# A minibinder on the helices and loops of a haloacid dehalogenase

The surface covered by this 83-residue minibinder belongs to a haloacid dehalogenase from Cytophagales. It includes a loop near the target's C-terminus, a neighbouring helix bearing leucines and a glutamate, and a basic patch from earlier in the chain. None of these binders has been made or assayed, so all structures and binding effects are computed.

Target sequence: MKNYRHLFFDLDHTLWDFETNADETLRYLFAQHNIGRHGVSVEKFIKEYSDINHGLWRLYQGGKINQQQLRATRFPRTFVQMGLREEDSPAGISEQFTDLLPLKKAVFPYTYEVLDYLRDKGYRLHLITNGFRDIQYLKLDASQLTEYFEEIVTSECCGHLKPDTRIFEHALERAGANAPESLMIGDNLECDVLGAYNAGLDQVYFNPAKRRHFNQITYEISCLSELKEIL

Starting binder: GYRKFTDEELDELAEILLENSDSIALMEQYAILDKYGSEEEIEEKIRDHLKENYAAHLQNISPEDLKIVVKRFVKKLRAKRAQ

Backbone model:
């Protein structure tokens, strides 16, 4: 039986409910800028933003674009995808989204219960995130997650992103942990699960949508409460 | 070693990859190539895209099976575009 001592969590889509928080922020911005005047629904705005944002994040994670390019293009491209012009995108909307989103506090069900349980049981808890440093700290503060985590590792700490094994190796070093006693918990099969596997860590795949795959994964859960049965 | 996939599993893997991808964006990116390019050029671009973005789903897949998955993915993508 494996005896873990160090647990490394992803933040977005694993603990901090990005989709719920982003939906609320986008609905606010849609109304604030009267985007509906263009004859588009808020639902279409959110859907097209989500598709564009996911694509830009893949390019960012692959080193094809930087943070500034991602932030500058996400809303203009969303407008084009809705059949509008790039110039129809409101000035400052991307900065507003960046400022407002991390102030949201929705987390997945059982997040605090599970983190309390794991801390009380003596596990040492850490984060590994591909998100931007200042933004991730704001999310942690707003959702009252900061105090649970000893090491908070971002790409800016080491110059590498998940699934690159070097960010996992950096996280292990900072935590004073070795890979055989460490478990990576995340929702992204590529970045979290395969990345951790390649770095020698066991993995928990958080899969609430029950997406199909053929991978052999150390543990797979659909609800965070299942961690109390594993750990 | 390479994972063993049945023919049905290879087809299911192509479906899973399509389900997880932005098929509309892919169709737009490759529309010119699909119209004027060779089948080999299309398959090469799709293979590279799948390996870059879905490496986890393709873990330990043989080169021969990957070629089959790519061909089926392209076929499914074309079918979706025709809708």
């Amino acid at each position: 039986m494996k005896n873990y001592r160090h647990l490394f969590f992803d933040l977005d889509h694993t603990l901090w409910d990005f989709e719920t928080n982003a939906d609320e922020t986008l609905r606010y911005l849609f109304a604030q800028h009267n985007i509906g005047r263009h004859g588009v629904s808020v639902e279409k705005f959110i859907k097209e933003y989500s598709d564009i944002n996911h694509g830009l994040w893949r390019l960012y994670q692959g080193g094809k674009i930087n943070q500034q390019q991602l932030r500058a293009t996400r809303f203009p491209r969303t407008f084009v995808q809705m059949g509008l012009r790039e110039e129809d995108s409101p000035a400052g909307i991307s900065e507003q989204f960046t400022d407002l989103l991390p102030l949201k506090k929705a987390v997945f069900p059982y997040t605090y219960e599970v983190l309390d349980y794991l801390r009380d049981k003596g596990y040492r808890l850490h984060l590994i995130t591909n998100g931007f440093r200042d933004i991730q700290y704001l999310k942690l503060d707003a959702s009252q997650l900061t105090e649970y985590f000893e090491e908070i590792v971002t790409s800016e700490c080491c110059g590498h992103l998940k699934p690159d094994t070097r960010i996992f190796e950096h996280a292990l070093e900072r935590a004073g942990a070795n890979a055989p006693e460490s478990l990576m918990i995340g929702d992204n099969l590529e970045c979290d699960v395969l990345g951790a596997y390649n770095a020698g860590l066991d993995q928990v795949y958080f899969n609430p949508a029950k997406r199909r795959h053929f991978n052999q994964i150390t543990y797979e859960i659909s609800c965070l409460s299942e961690l109390k049965e594993i750990l | 070693g390479y994972r063993k996939f049945t023919d049905e599993e290879l087809d299911e893997l192509a479906e899973i990859l399509l389900e997880n991808s932005d098929s509309i964006a892919l169709m737009e990116q490759y529309a010119i190539l699909d119209k004027y390019g060779s089948e080999e050029e299309i398959e090469e671009k799709i293979r590279d895209h799948l390996k870059e973005n879905y490496a986890a789903h393709l873990q330990n897949i043989s080169p021969e099976d990957l070629k089959i998955v790519v061909k089926r993915f392209v076929k499914k993508l074309r079918a979706k575009r025709a809708q």

Each mutant is compared with the parent sequence, the best design up to that point.

## Helix 3 and the following loop

The binder mutation E52D is predicted to leave binding about the same. In helix 3, E52 forms a salt bridge with target K64, whereas the shorter aspartate finds no lasting partner. The bridge therefore appears to contribute little, and the parent sequence is retained.

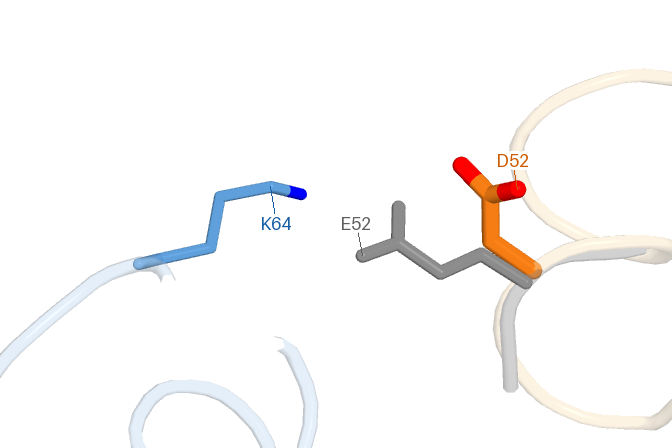
E52D beside target K64, with the old side chain in gray, the new one in orange and target residues in blue. Dashes in these pictures mark polar contacts in a single prediction; the description keeps to bonds found in a majority of the models.

A56S is expected to be a weaker binder. In the following loop, binder A56 nestles against target L189, E190 and L194, while its backbone hydrogen-bonds to E190 and N215. The serine mutant cannot be placed reliably on the target, perhaps because a hydroxyl is costly to bury among leucines. Alanine stays.

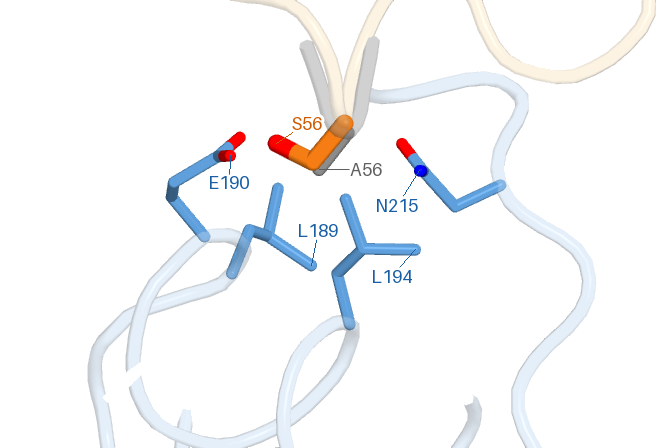
A56S with target L189, E190, L194 and N215.

## The binder's N-terminal half

With I16Y, the binder is predicted to bind much more weakly. I16, in helix 1, lies against target R212 and F214, and with tyrosine the binding position becomes uncertain. The larger ring probably does not fit the space that isoleucine fills, and the mutation is dropped.

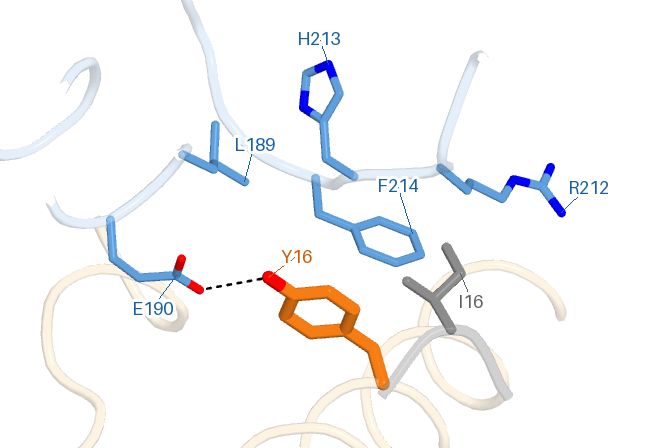
I16Y with target L189, E190, R212, H213 and F214.

E9M makes no appreciable difference to predicted binding and is not adopted. Glutamate and methionine both rest against target F214 from helix 1, so a more hydrophobic side chain alone seems to offer no advantage here.

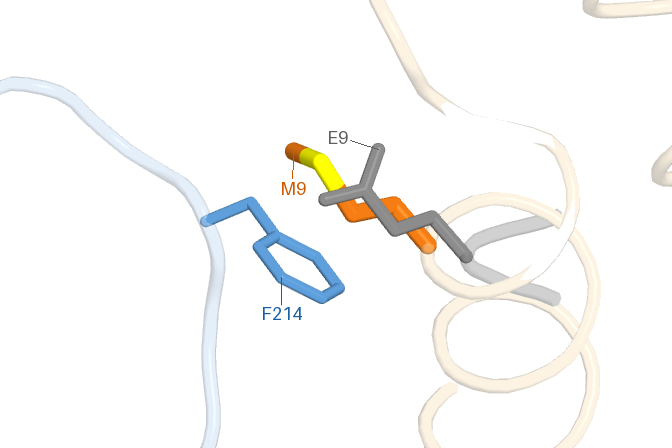
E9M beside target F214.

The E28M mutant is expected to be a far weaker binder. E28, in helix 2, has no persistent target contact in this parent sequence, yet methionine leaves the complex without a well-defined arrangement. The contacts do not explain the loss, and glutamate is kept.

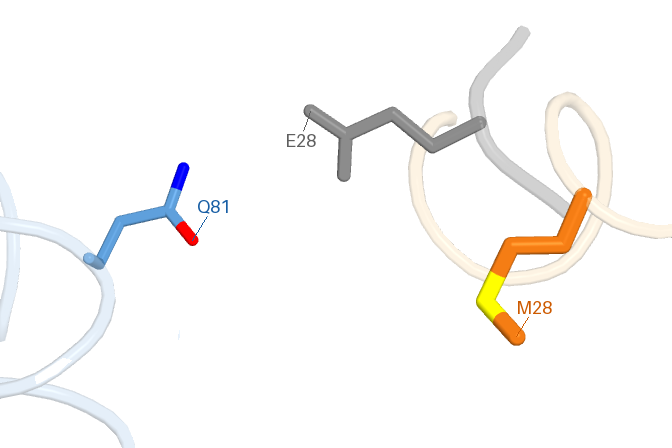
E28M with target Q81.

R3Y is predicted to bind more weakly. From the binder's N-terminal loop, R3 lies along target F214 and hydrogen-bonds to its backbone, while tyrosine only grazes that residue. Arginine, which is retained, probably suits the site because its flexible chain can cover the phenylalanine and still present a hydrogen-bond donor.

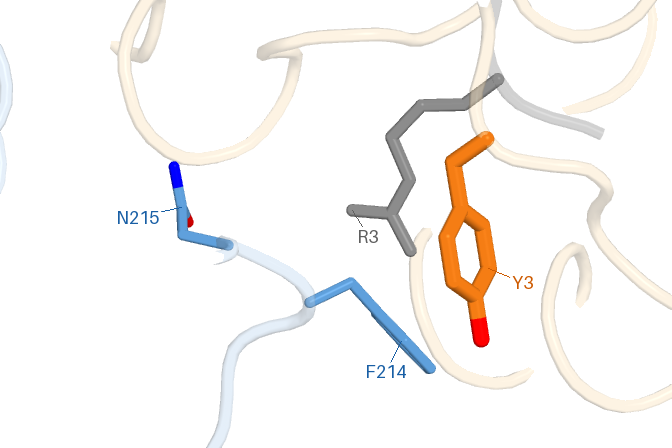
R3Y with target F214 and N215.

## Helices 1 and 2

E19N is expected to be a stronger binder. The salt bridge from E19 in helix 1 to target R212 disappears, and asparagine makes no stable contact in its place. Further along the binder, however, D22 and I24 now meet target G55, and D22 pairs with target R58. The benefit plausibly comes from this better seating on the target's helix, and the mutant becomes the parent sequence.

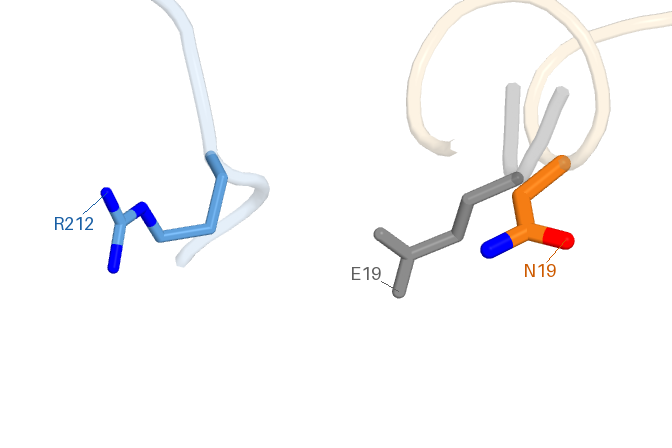
E19N beside target R212.

Much weaker binding is predicted for E12D. In helix 1, E12 forms a salt bridge with target R212 and leans on F214; with aspartate, no dependable binding position emerges. Aspartate holds its charge closer to the backbone and favors helices less, either of which might disturb this segment. It is not carried forward.

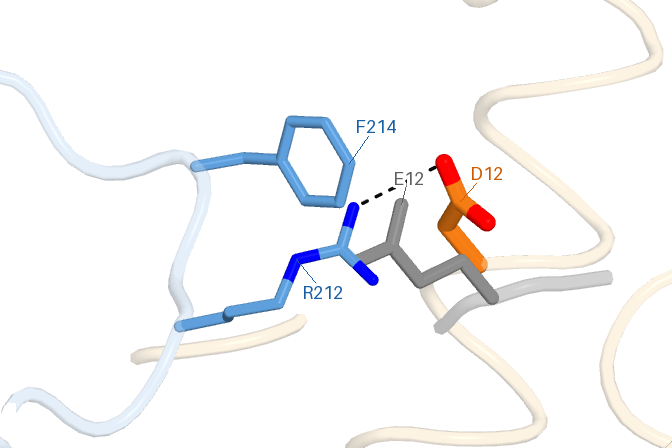
E12D with target R212 and F214.

The I24R mutant is also expected to be a far weaker binder. I24, in helix 2, sits against target G55 and L56, where the glycine lets a nonpolar side chain approach the helix closely. Arginine leaves the modelled complex ill-defined, probably because a long, charged side chain suits this patch poorly. Isoleucine remains.

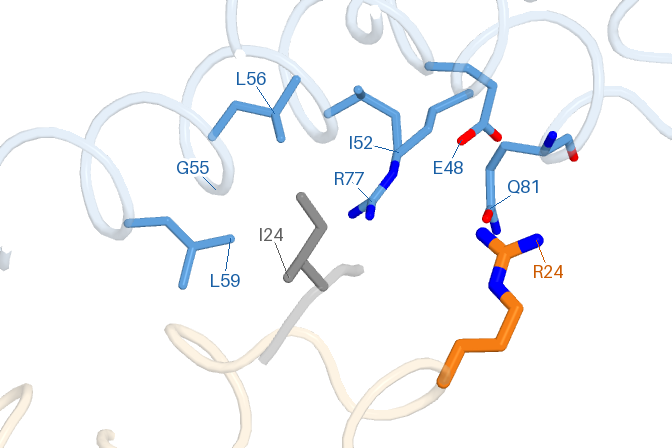
I24R laid onto the earlier design's pose, with target E48, I52, G55, L56, L59, R77 and Q81.

L13I is predicted to bind much more weakly and is discarded. L13 contacts target F214 from helix 1, but the isoleucine mutant has no reliable placement. Since the two side chains are isomers, shape is the likely cause: branching next to the backbone may spoil either the helix or the fit against the ring.

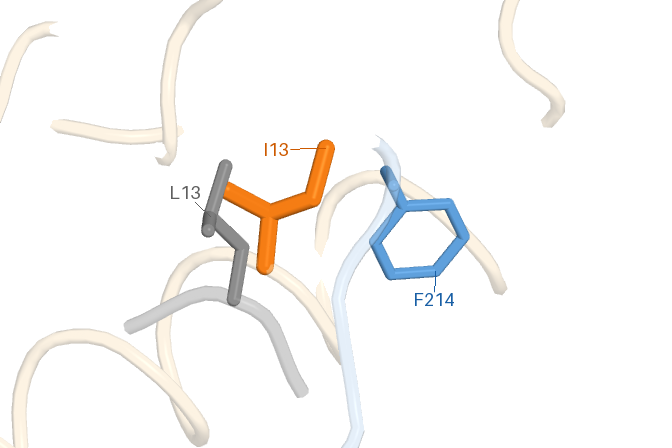
L13I beside target F214.

E9Q is expected to be a much stronger binder and becomes the parent sequence. Glutamine touches target F214 just as glutamate does, and the new contacts arise elsewhere. Binder S23 hydrogen-bonds to target Q81, binder E28 forms a salt bridge with target R58, and binder Q59 reaches target Y197. Removing the charge seems insufficient as an explanation, because methionine brings no gain in the starting sequence. The neutral amide may favor a better overall seating, but the local contacts do not show how.

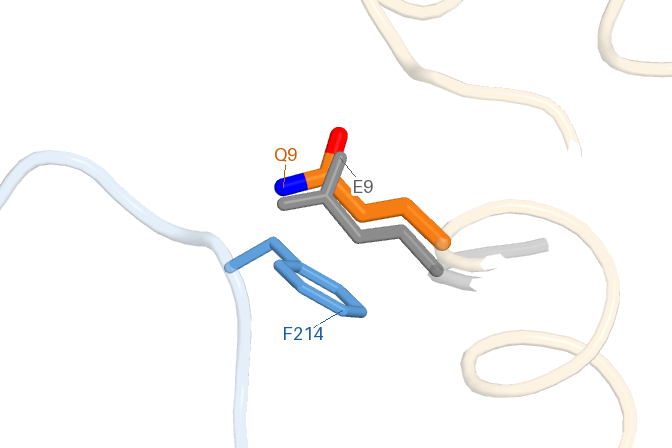
E9Q beside target F214.

## The target's arginines and the hollow beside L189

The double mutant M27E/H49W is predicted to bind more tightly. In helix 2, M27 merely brushes target R77, whereas glutamate forms a salt bridge with it. In helix 3, H49 has no regular partner, whereas tryptophan lies against target R58, and binder Y54 loses its contact with that arginine. A complementary charge and a broad aromatic face both suit arginine, but neither mutation is examined alone, so the credit cannot be divided. Both enter the parent sequence.

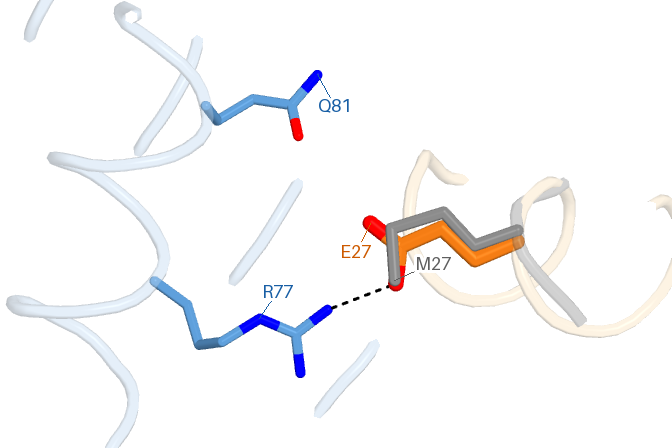
M27E with target R77 and Q81.

For E12S, predicted binding is essentially unchanged, and glutamate stays. Serine keeps the contact with target F214 but gives up the salt bridge to R212, which thus appears dispensable in this parent sequence. Short reach or low helix preference alone is then unlikely to explain E12D. A charge held close to the backbone may be the problem, although the two mutants have different parent sequences.

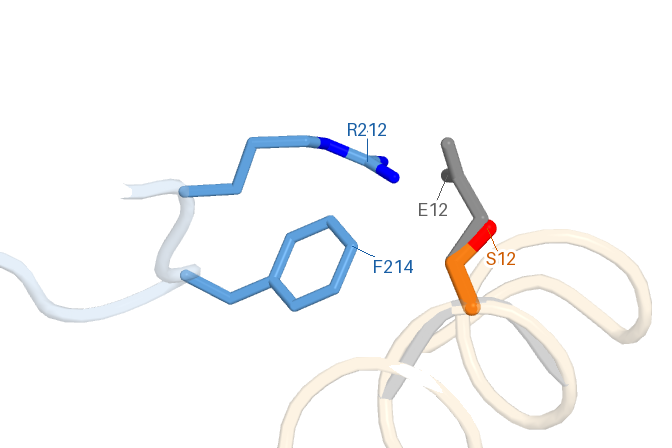
E12S with target R212 and F214.

E15Q is expected to bind about as well as the parent sequence and is not adopted. E15, in helix 1, has only a glancing contact with target R212, and glutamine has no consistent one. Binder I24 gains a contact with target L59, with no evident net benefit.

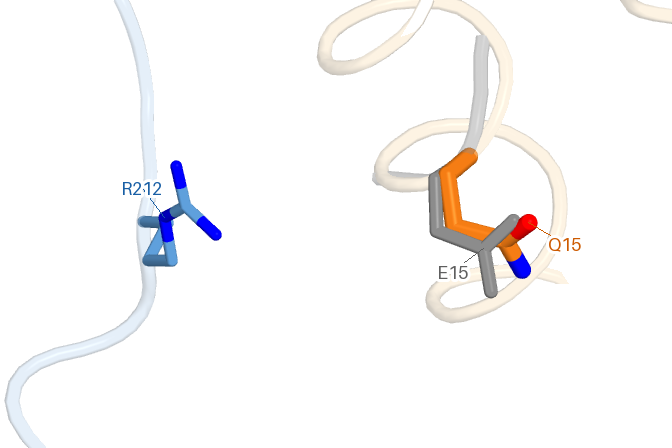
E15Q beside target R212.

The binder mutation A56L is predicted to weaken binding, so alanine is kept. Leucine preserves the backbone hydrogen bonds to target E190 and N215 and still meets L189 and L194. Its bulk now lies against V193 and N215 rather than E190. Meanwhile, binder W49 and N53 no longer press against target R58, and binder Q59 parts from target L194. Leucine appears to prop the surfaces apart, which together with A56S suggests a hollow suited to a small, nonpolar side chain.

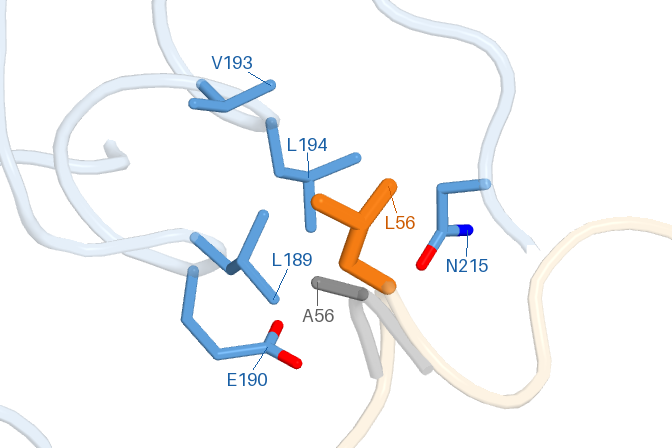
A56L with target L189, E190, V193, L194 and N215.

## The interface as a whole

The best design carries E9Q/E19N/M27E/H49W. It has a confidently modelled interface and is expected to be a far stronger binder than the starting sequence.

Final binder: GYRKFTDEQLDELAEILLNNSDSIALEEQYAILDKYGSEEEIEEKIRDWLKENYAAHLQNISPEDLKIVVKRFVKKLRAKRAQ

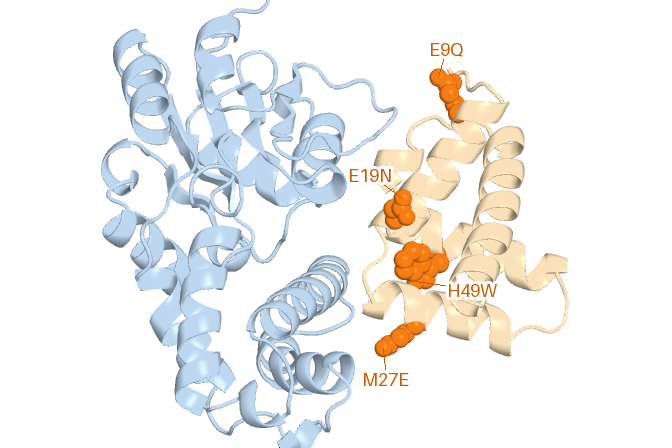
The final complex, with the target in pale blue, the binder in pale orange and side chains that differ from the start as orange spheres.

The predictions favor a binder that closely surrounds target F214, using R3, F5, Q9, E12, L13 and I16. Arginine is preferred to tyrosine at binder position 3, glutamine to glutamate at 9, leucine to isoleucine at 13, and isoleucine to tyrosine at 16. Position 12 accepts glutamate or serine, but aspartate is best avoided. At the hollow formed by target L189, E190 and L194, they favor alanine at binder position 56, with its backbone hydrogen-bonded, over a polar or bulkier residue.

On the target's helix around G55, the predictions favor nonpolar I24 over arginine in the binder. Target R58 and R77 are met by binder D22, E27 and E28, with W49 and N53 also against R58. E27 and W49 are supported only as a pair, and methionine is disfavored at 28. Salt bridges are not all worth preserving: those from binder E12 and E52 appear expendable, and predicted binding improves when E19 gives way to asparagine.